# Side-chain replacements in a minibinder against an Eclunavirus tape measure chaperone

The target was a tape measure chaperone from Eclunavirus, possibly a single domain of that protein.

Target sequence: MAKMKLTIKKRPNFNLKLELQMPDTDDLAVVNLTVEHRKAKELGALFNAPPEERLDDVTFFKEFVKGWDLEEEFNDENIREVIEWFPNIMVTFTYEYMKALTGQRVKN

Starting binder, 70 residues: DEEDEDEDELAEILRWFRAFWLRRFDKMMKKIEKRVRRKGKDDDKVRIYRKRVVEESEAMQEEMEEFFEN

Predicted structure:
Amino acid sequence: MAKMKLTIKKRPNFNLKLELQMPDTDDLAVVNLTVEHRKAKELGALFNAPPEERLDDVTFFKEFVKGWDLEEEFNDENIREVIEWFPNIMVTFTYEYMKALTGQRVKN
Amino acid sequence: DEEDEDEDELAEILRWFRAFWLRRFDKMMKKIEKRVRRKGKDDDKVRIYRKRVVEESEAMQEEMEEFFEN
Repeated sequence: MAKMKLTIKKRPNFNLKLELQMPDTDDLAVVNLTVEHRKAKELGALFNAPPEERLDDVTFFKEFVKGWDLEEEFNDENIREVIEWFPNIMVTFTYEYMKALTGQRVKN
Repeated sequence: DEEDEDEDELAEILRWFRAFWLRRFDKMMKKIEKRVRRKGKDDDKVRIYRKRVVEESEAMQEEMEEFFEN
């Protein structure tokens, strides 16, 4: 297939490295995510949504994450499998995203 | 003072992240407990995994709480 798609349609994106606990080994799974910066209003709508407006996990994940360095193709089926394999991924993502977004500059 | 307004917005955003994080922490623990039940209580690998995830998540929460207080 020709390389017709050059992914340049990103807005402010950055790399977010996650180190996830694995159930059967002491080693950490390292995943590098390409994540999109979000404005304050968008964060409130997504993170503080009332129960009836909350997105499912795959949809929510895709609101921020636009790609990854895993061997698997970045698509809904594989995203669901990753979330199921690593139950701590959303907790870890939220923690790392908040730190990256608000910056290490808020350390005192 | 515009500096105070920016701090108010940041504080609200951090409260949203904290609230969301706590809900996801609860969901994560339920998934881990379900996995523990399937593997049995005496599976050392599952027990160690649970301990590591809990300790790591508690460290993250402590850092977040300190961040909110400072």

The site centred on a helical, largely hydrophobic target surface that included L43, F47, F60, V91, T94, Y95, Y97 and M98. Beside it lay the target's acidic D57 and loops carrying Q21–D26, P87 and N88. The binder met this site with two helices.

The structures and binding outcomes described here were all computed predictions, not measurements. Each mutant was compared with its parent, the best design up to that point.

## 1. F17→E and R24→L

On binder helix 1, F17 lay against target L43, F47, T94, Y97 and M98, and R24 formed a salt bridge with target D57. The modelled interaction lost much of its strength against the parent, and no reliable pose emerged. Burying a carboxylate among hydrophobic groups was probably costly, though removing the salt bridge may have contributed.

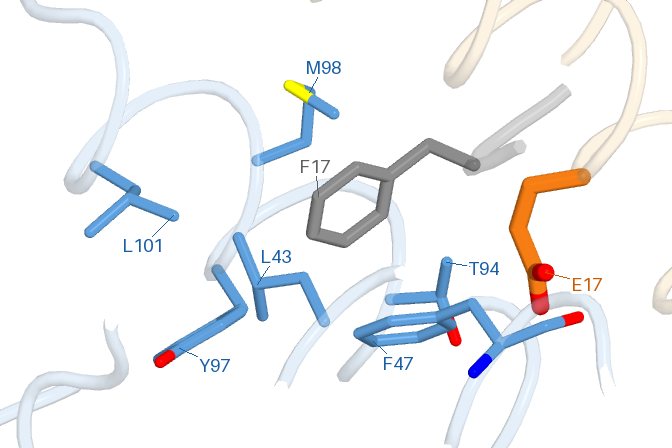
F17→E overlaid on the parent's pose, with the old side chain gray, the new one orange and target residues, including F47, Y97 and M98, blue. Dashes in these pictures mark polar contacts in a single prediction; the text goes by what most predictions agree on, which may be fewer bonds.

## 2. W16→Y and R52→I

Binder W16 touched target L43, G44 and N48, while R52, on helix 2, met target Q21 and paired with target D26. This mutant was predicted to bind far less tightly than the parent and could not be placed with confidence. The smaller ring, the missing charge or both could have been responsible.

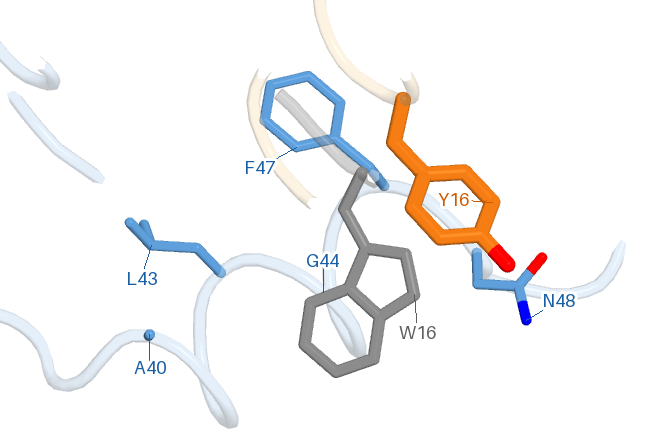
W16→Y beside target L43, G44, F47 and N48.

## 3. M60→Q

M60, on binder helix 2, rested on target T92 and Y95. By prediction, M60→Q probably made no difference to binding, and it was not kept. Glutamine still touched target Y95 in a shifted pose, suggesting that this position tolerated a polar side chain of similar length.

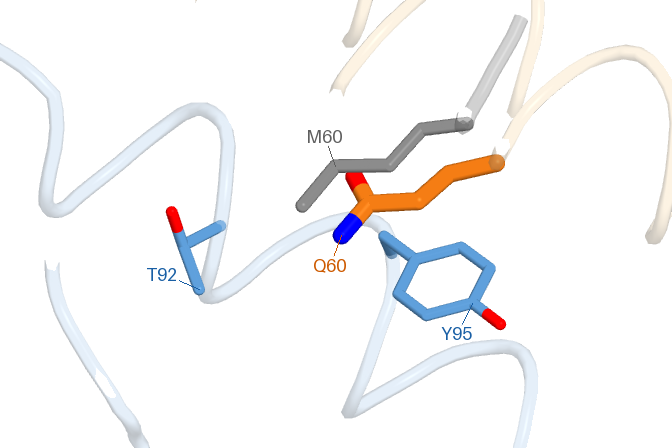
M60→Q beside target T92 and Y95.

## 4. R52→K

Binder R52 lay against target Q21 and made a salt bridge to target D26. Predicted affinity went down with lysine, and the pose became uncertain. Positive charge alone seemed insufficient, perhaps because arginine reaches farther and offers a carboxylate two hydrogen bonds.

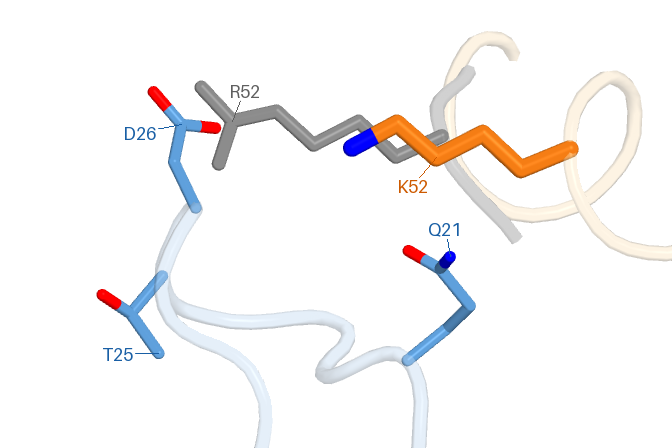
R52→K beside target Q21, T25 and D26.

## 5. Y49→D

Y49, on binder helix 2, covered target loop residues Q21, M22 and P23. The modelled interaction kept about the strength of the parent, which stayed in place. Aspartate made no lasting target contact, so the tyrosine's packing probably contributed little.

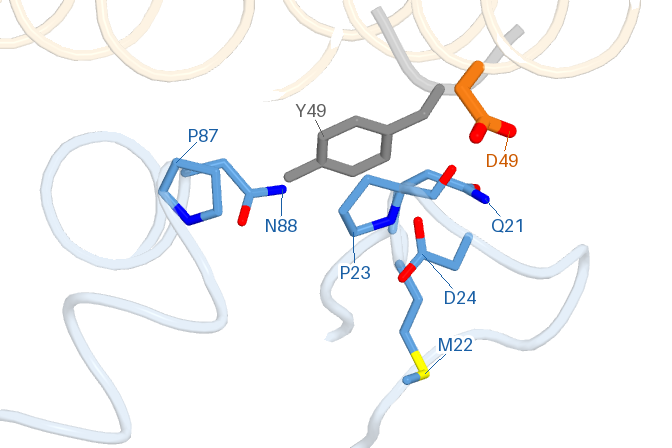
Y49→D near target Q21, M22 and P23.

## 6. F20→P and Y49→I

Binder F20, on helix 1, nestled among target F47, F60 and T94, and Y49 lay on target Q21–P23. The mutant was predicted to bind far less tightly than the parent, with no dependable pose. Proline was the likelier cause, since it removes the aromatic ring and disrupts helical hydrogen bonding, but it was not tested alone.

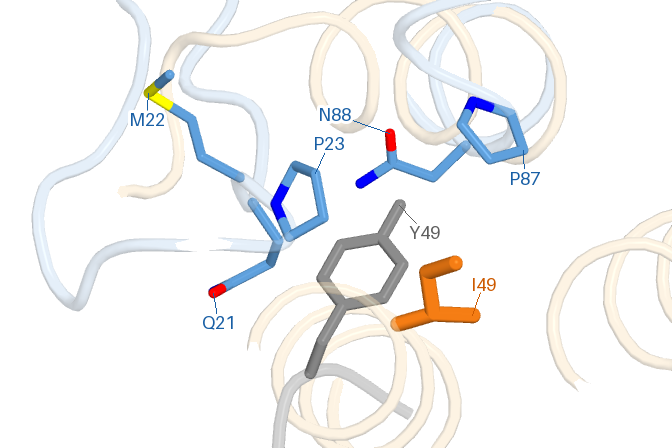
Y49→I overlaid on the parent's pose, near target Q21, M22 and P23.

## 7. F20→R

Binder F20, the partner of target F47, F60 and T94, was replaced on its own. By prediction, F20→R probably impaired binding severely. No trustworthy pose was found, consistent with a charged group being poorly suited to this aromatic patch.

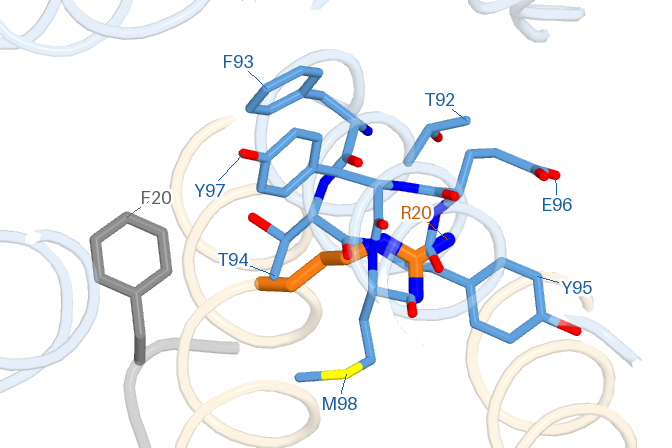
F20→R overlaid on the parent's pose, with target T92 through M98.

## 8. L14→F and E56→G

Binder L14, on helix 1, touched target M98, while E56, on helix 2, only grazed target E19, Q21 and N88. Computed affinity fell, and the binder's placement was unresolved. Phenylalanine may have crowded the interface, or glycine may have loosened helix 2.

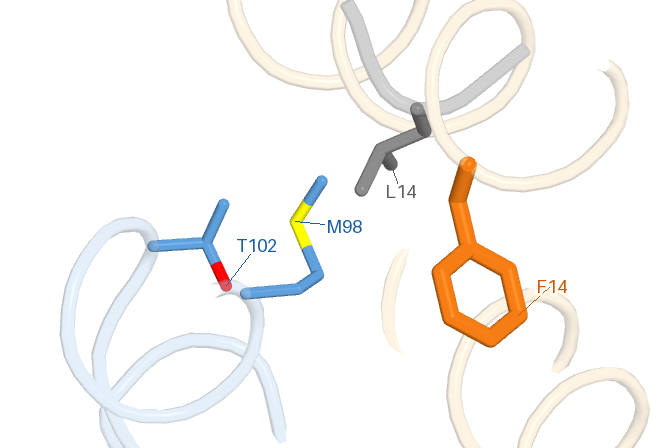
L14→F overlaid on the parent's pose, near target M98 and T102.

## 9. K45→H

K45, on binder helix 2, had only marginal contact with target P23 and D24. The modelled interaction held at about the parent's strength, and the replacement was dropped. Histidine hydrogen-bonded to the backbone of target P23, but such a peripheral bond may have gained little over one to water.

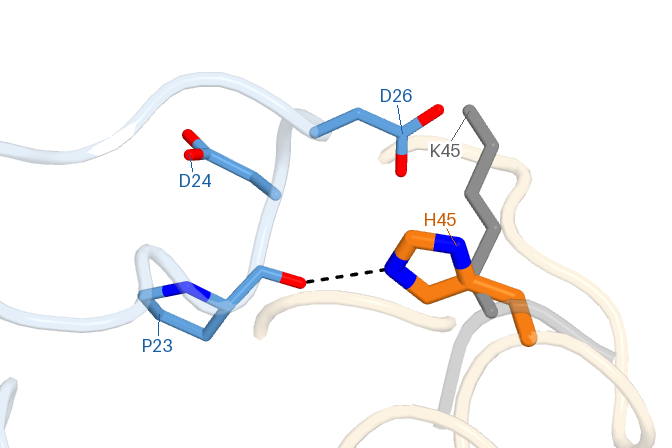
K45→H beside target P23, D24 and D26.

## 10. R24→P

Binder R24 formed an ion pair with target D57. The mutant was predicted to bind less tightly than the parent. Proline held no persistent target contact, and the cost could have come from the lost salt bridge, a distorted helix 1 or both.

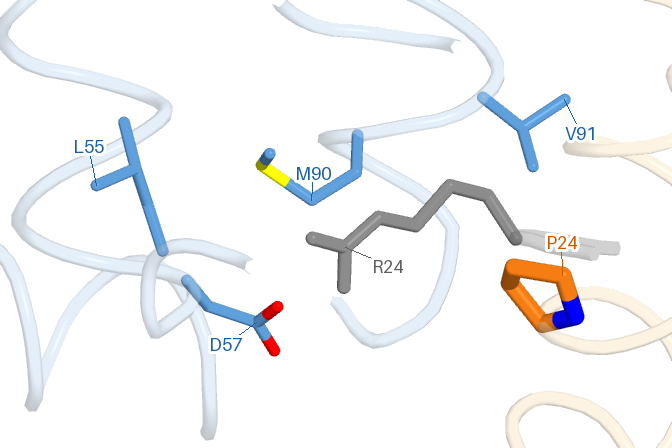
R24→P near target D57, M90 and V91.

## 11. Y49→E

Binder Y49 lay across target Q21, M22 and P23. Y49→E probably left predicted binding unchanged and was not retained. Glutamate merely brushed target P23, W85 and P87, again suggesting that the ring was dispensable.

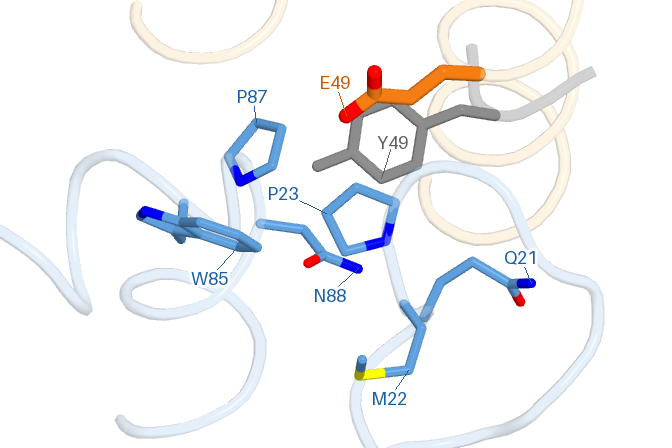
Y49→E near target P23, W85 and P87.

## 12. R23→W and V53→H

Binder R23, on helix 1, sat near the like-charged target R54, and V53, on helix 2, touched target Q21 and N88. Predicted affinity was flat, so the parent remained. Tryptophan lay against target R54, whereas histidine scarcely reached target Q21. Relieved repulsion may have offset lost packing, or neither change mattered much.

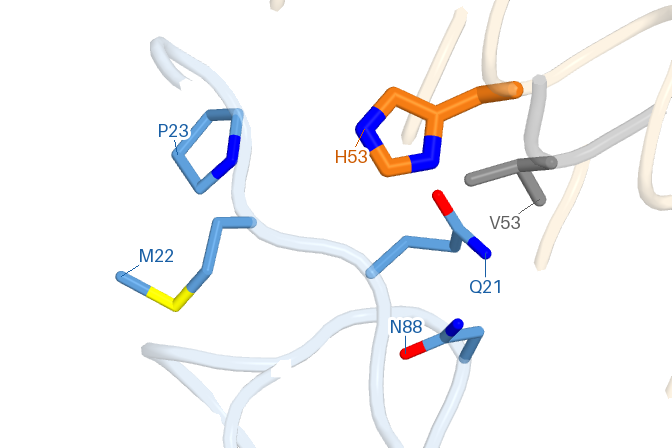
V53→H near target Q21 and N88.

## 13. F17→W and W21→F

Binder F17 touched target L43, F47, T94, Y97 and M98, and W21, one turn along, touched target V91, T94 and Y95. The modelled interaction gained strength, and this mutant became the parent. W17 met target Y95 and M98, and F21 met target V91. Elsewhere, binder R35 hydrogen-bonded to the backbone of target W85, and binder F68 reached target T102. Swapping the large and small rings may have improved the overall seating, although their own reduced contacts did not explain the gain.

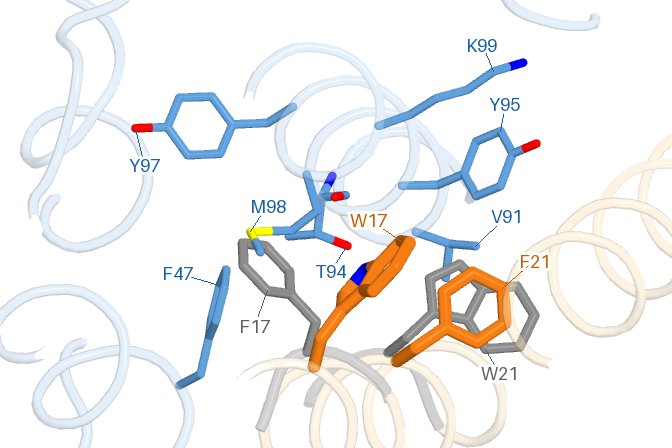
F17→W and W21→F beside target V91, T94, Y95 and M98.

## 14. I13→K and E56→Y

Binder I13, on helix 1, contacted target A40 and M98, while E56 skimmed target E19, Q21, N88 and T92. The mutant was predicted to bind far less tightly than the parent and yielded no credible pose. A charge in a nonpolar contact was a plausible cause. However, both mutants that replaced E56 fared badly, so that residue may also have mattered.

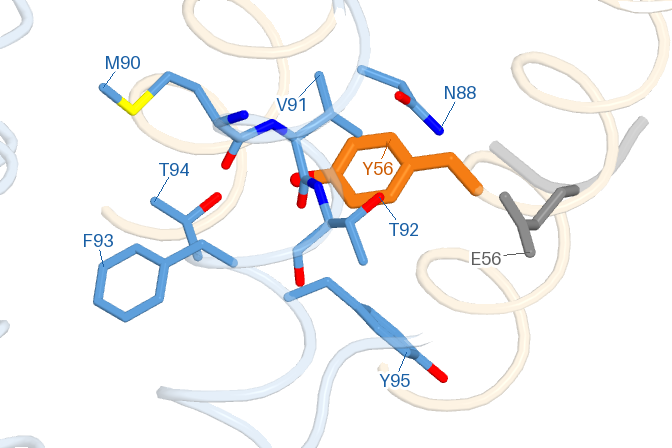
E56→Y overlaid on the parent's pose, near target N88, V91 and T92.

## 15. W16→L and R24→K

Binder W16 touched target L43, G44 and N48, and R24 engaged target D57 and M90. Together the replacements probably had no effect on predicted binding, and neither was carried forward. Leucine still met target G44 and N48, and lysine preserved the salt bridge and the contact with target M90. Conserving hydrophobicity and charge apparently sufficed.

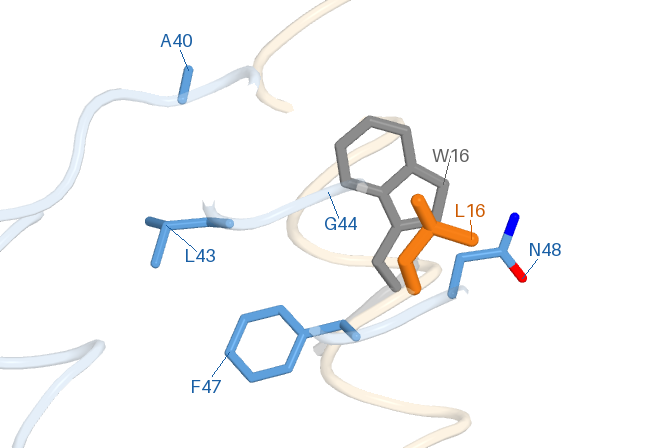
W16→L beside target L43, G44 and N48.

## 16. W17→T and Y49→M

Binder W17 rested on target Y95 and M98, and Y49 on target Q21–P23. Expected affinity dropped below the parent's. Threonine touched target F47 and M98, and methionine touched target Q21, P23 and P87. Given the earlier tolerance at position 49, the likelier fault was a small, polar threonine underfilling a hydrophobic space.

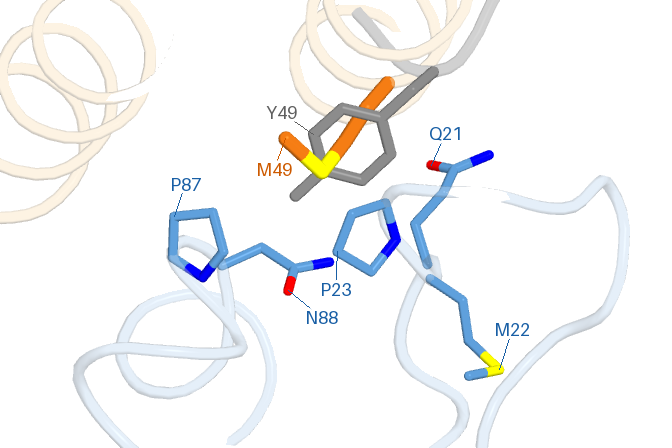
Y49→M beside target Q21, P23 and P87.

## 17. W17→M and F20→L

Binder W17 contacted target Y95 and M98, and F20 contacted target F47, F60 and T94. The modelled interaction grew stronger, making this mutant the parent. Methionine reached target F47, T94, Y97 and M98, while leucine kept only target F47 and F60. Binder I13 and L14 gained packing, although R24 lost its salt bridge. The flexible methionine may have fitted where the rigid tryptophan could not.

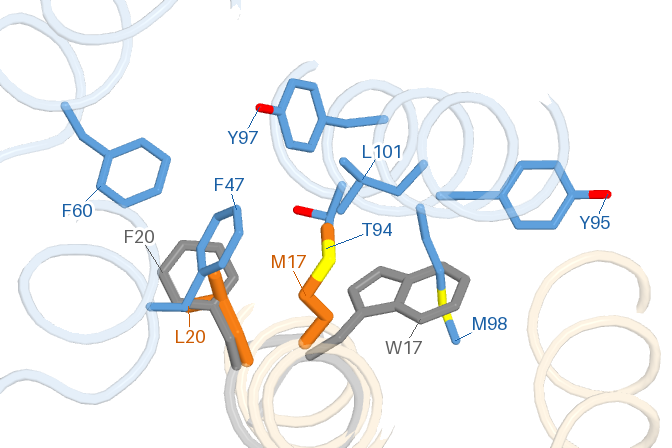
W17→M and F20→L among target F47, F60, T94, Y97 and M98.

## 18. L20→F

Binder L20 touched target F47 and F60. With phenylalanine restored, the mutant was predicted to bind more tightly than the parent and was kept. F20 regained target T94, binder R23 again hydrogen-bonded to the backbone of target F47, and binder R24 recovered its salt bridge to target D57. The ring probably filled this patch better, which implied that the previous gain had come from M17, despite the leucine.

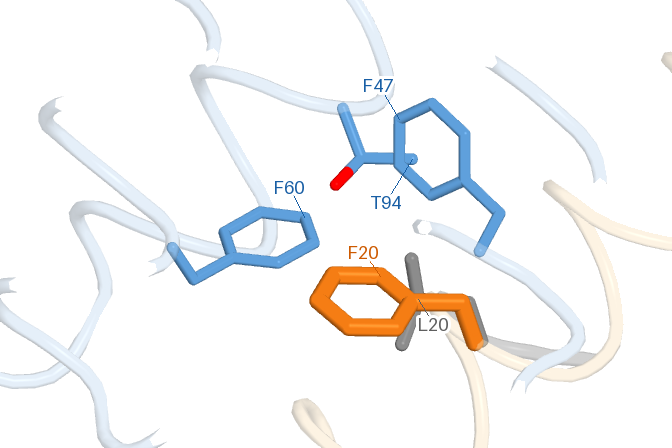
L20→F beside target F47, F60 and T94.

## The resulting design

Mutant 18 was the best overall and was predicted to bind far better than the starting design. It differed from the start only by F17→M and W21→F.

Final sequence: DEEDEDEDELAEILRWMRAFFLRRFDKMMKKIEKRVRRKGKDDDKVRIYRKRVVEESEAMQEEMEEFFEN

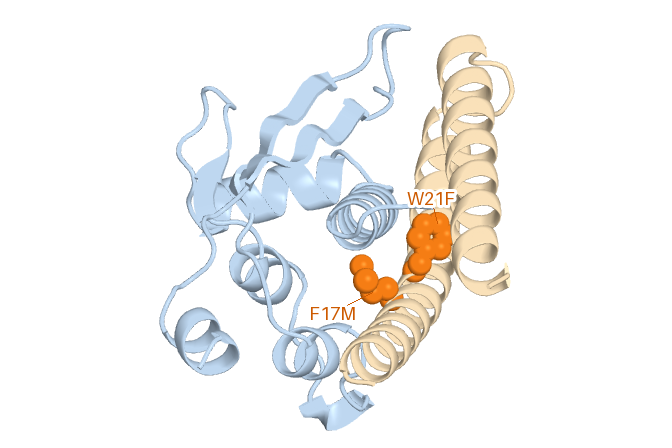
The whole final complex, with the target pale blue, the binder pale orange and the changed side chains, M17 and F21, as orange spheres.

## What this target wants from a binder

The predictions favored a hydrophobic face on binder helix 1, built from I13, L14, W16, M17, F20 and F21. Position 17 did best with flexible methionine against target F47, T94, Y97, M98 and L101. Position 20 did best with phenylalanine against target F47, F60 and T94. F21, on target V91 and T94, belonged to the best design, but its contribution was never isolated.

Around this core, the predictions favored positive side chains facing the target's acids: arginine over lysine at binder position 52, opposite D26, and apparently either at position 24, opposite D57. Binder positions 45, 49 and 60 tolerated the single replacements tried, without benefit. The results argued against charges in the hydrophobic face, proline within helix 1 and, less certainly, a small polar residue at position 17.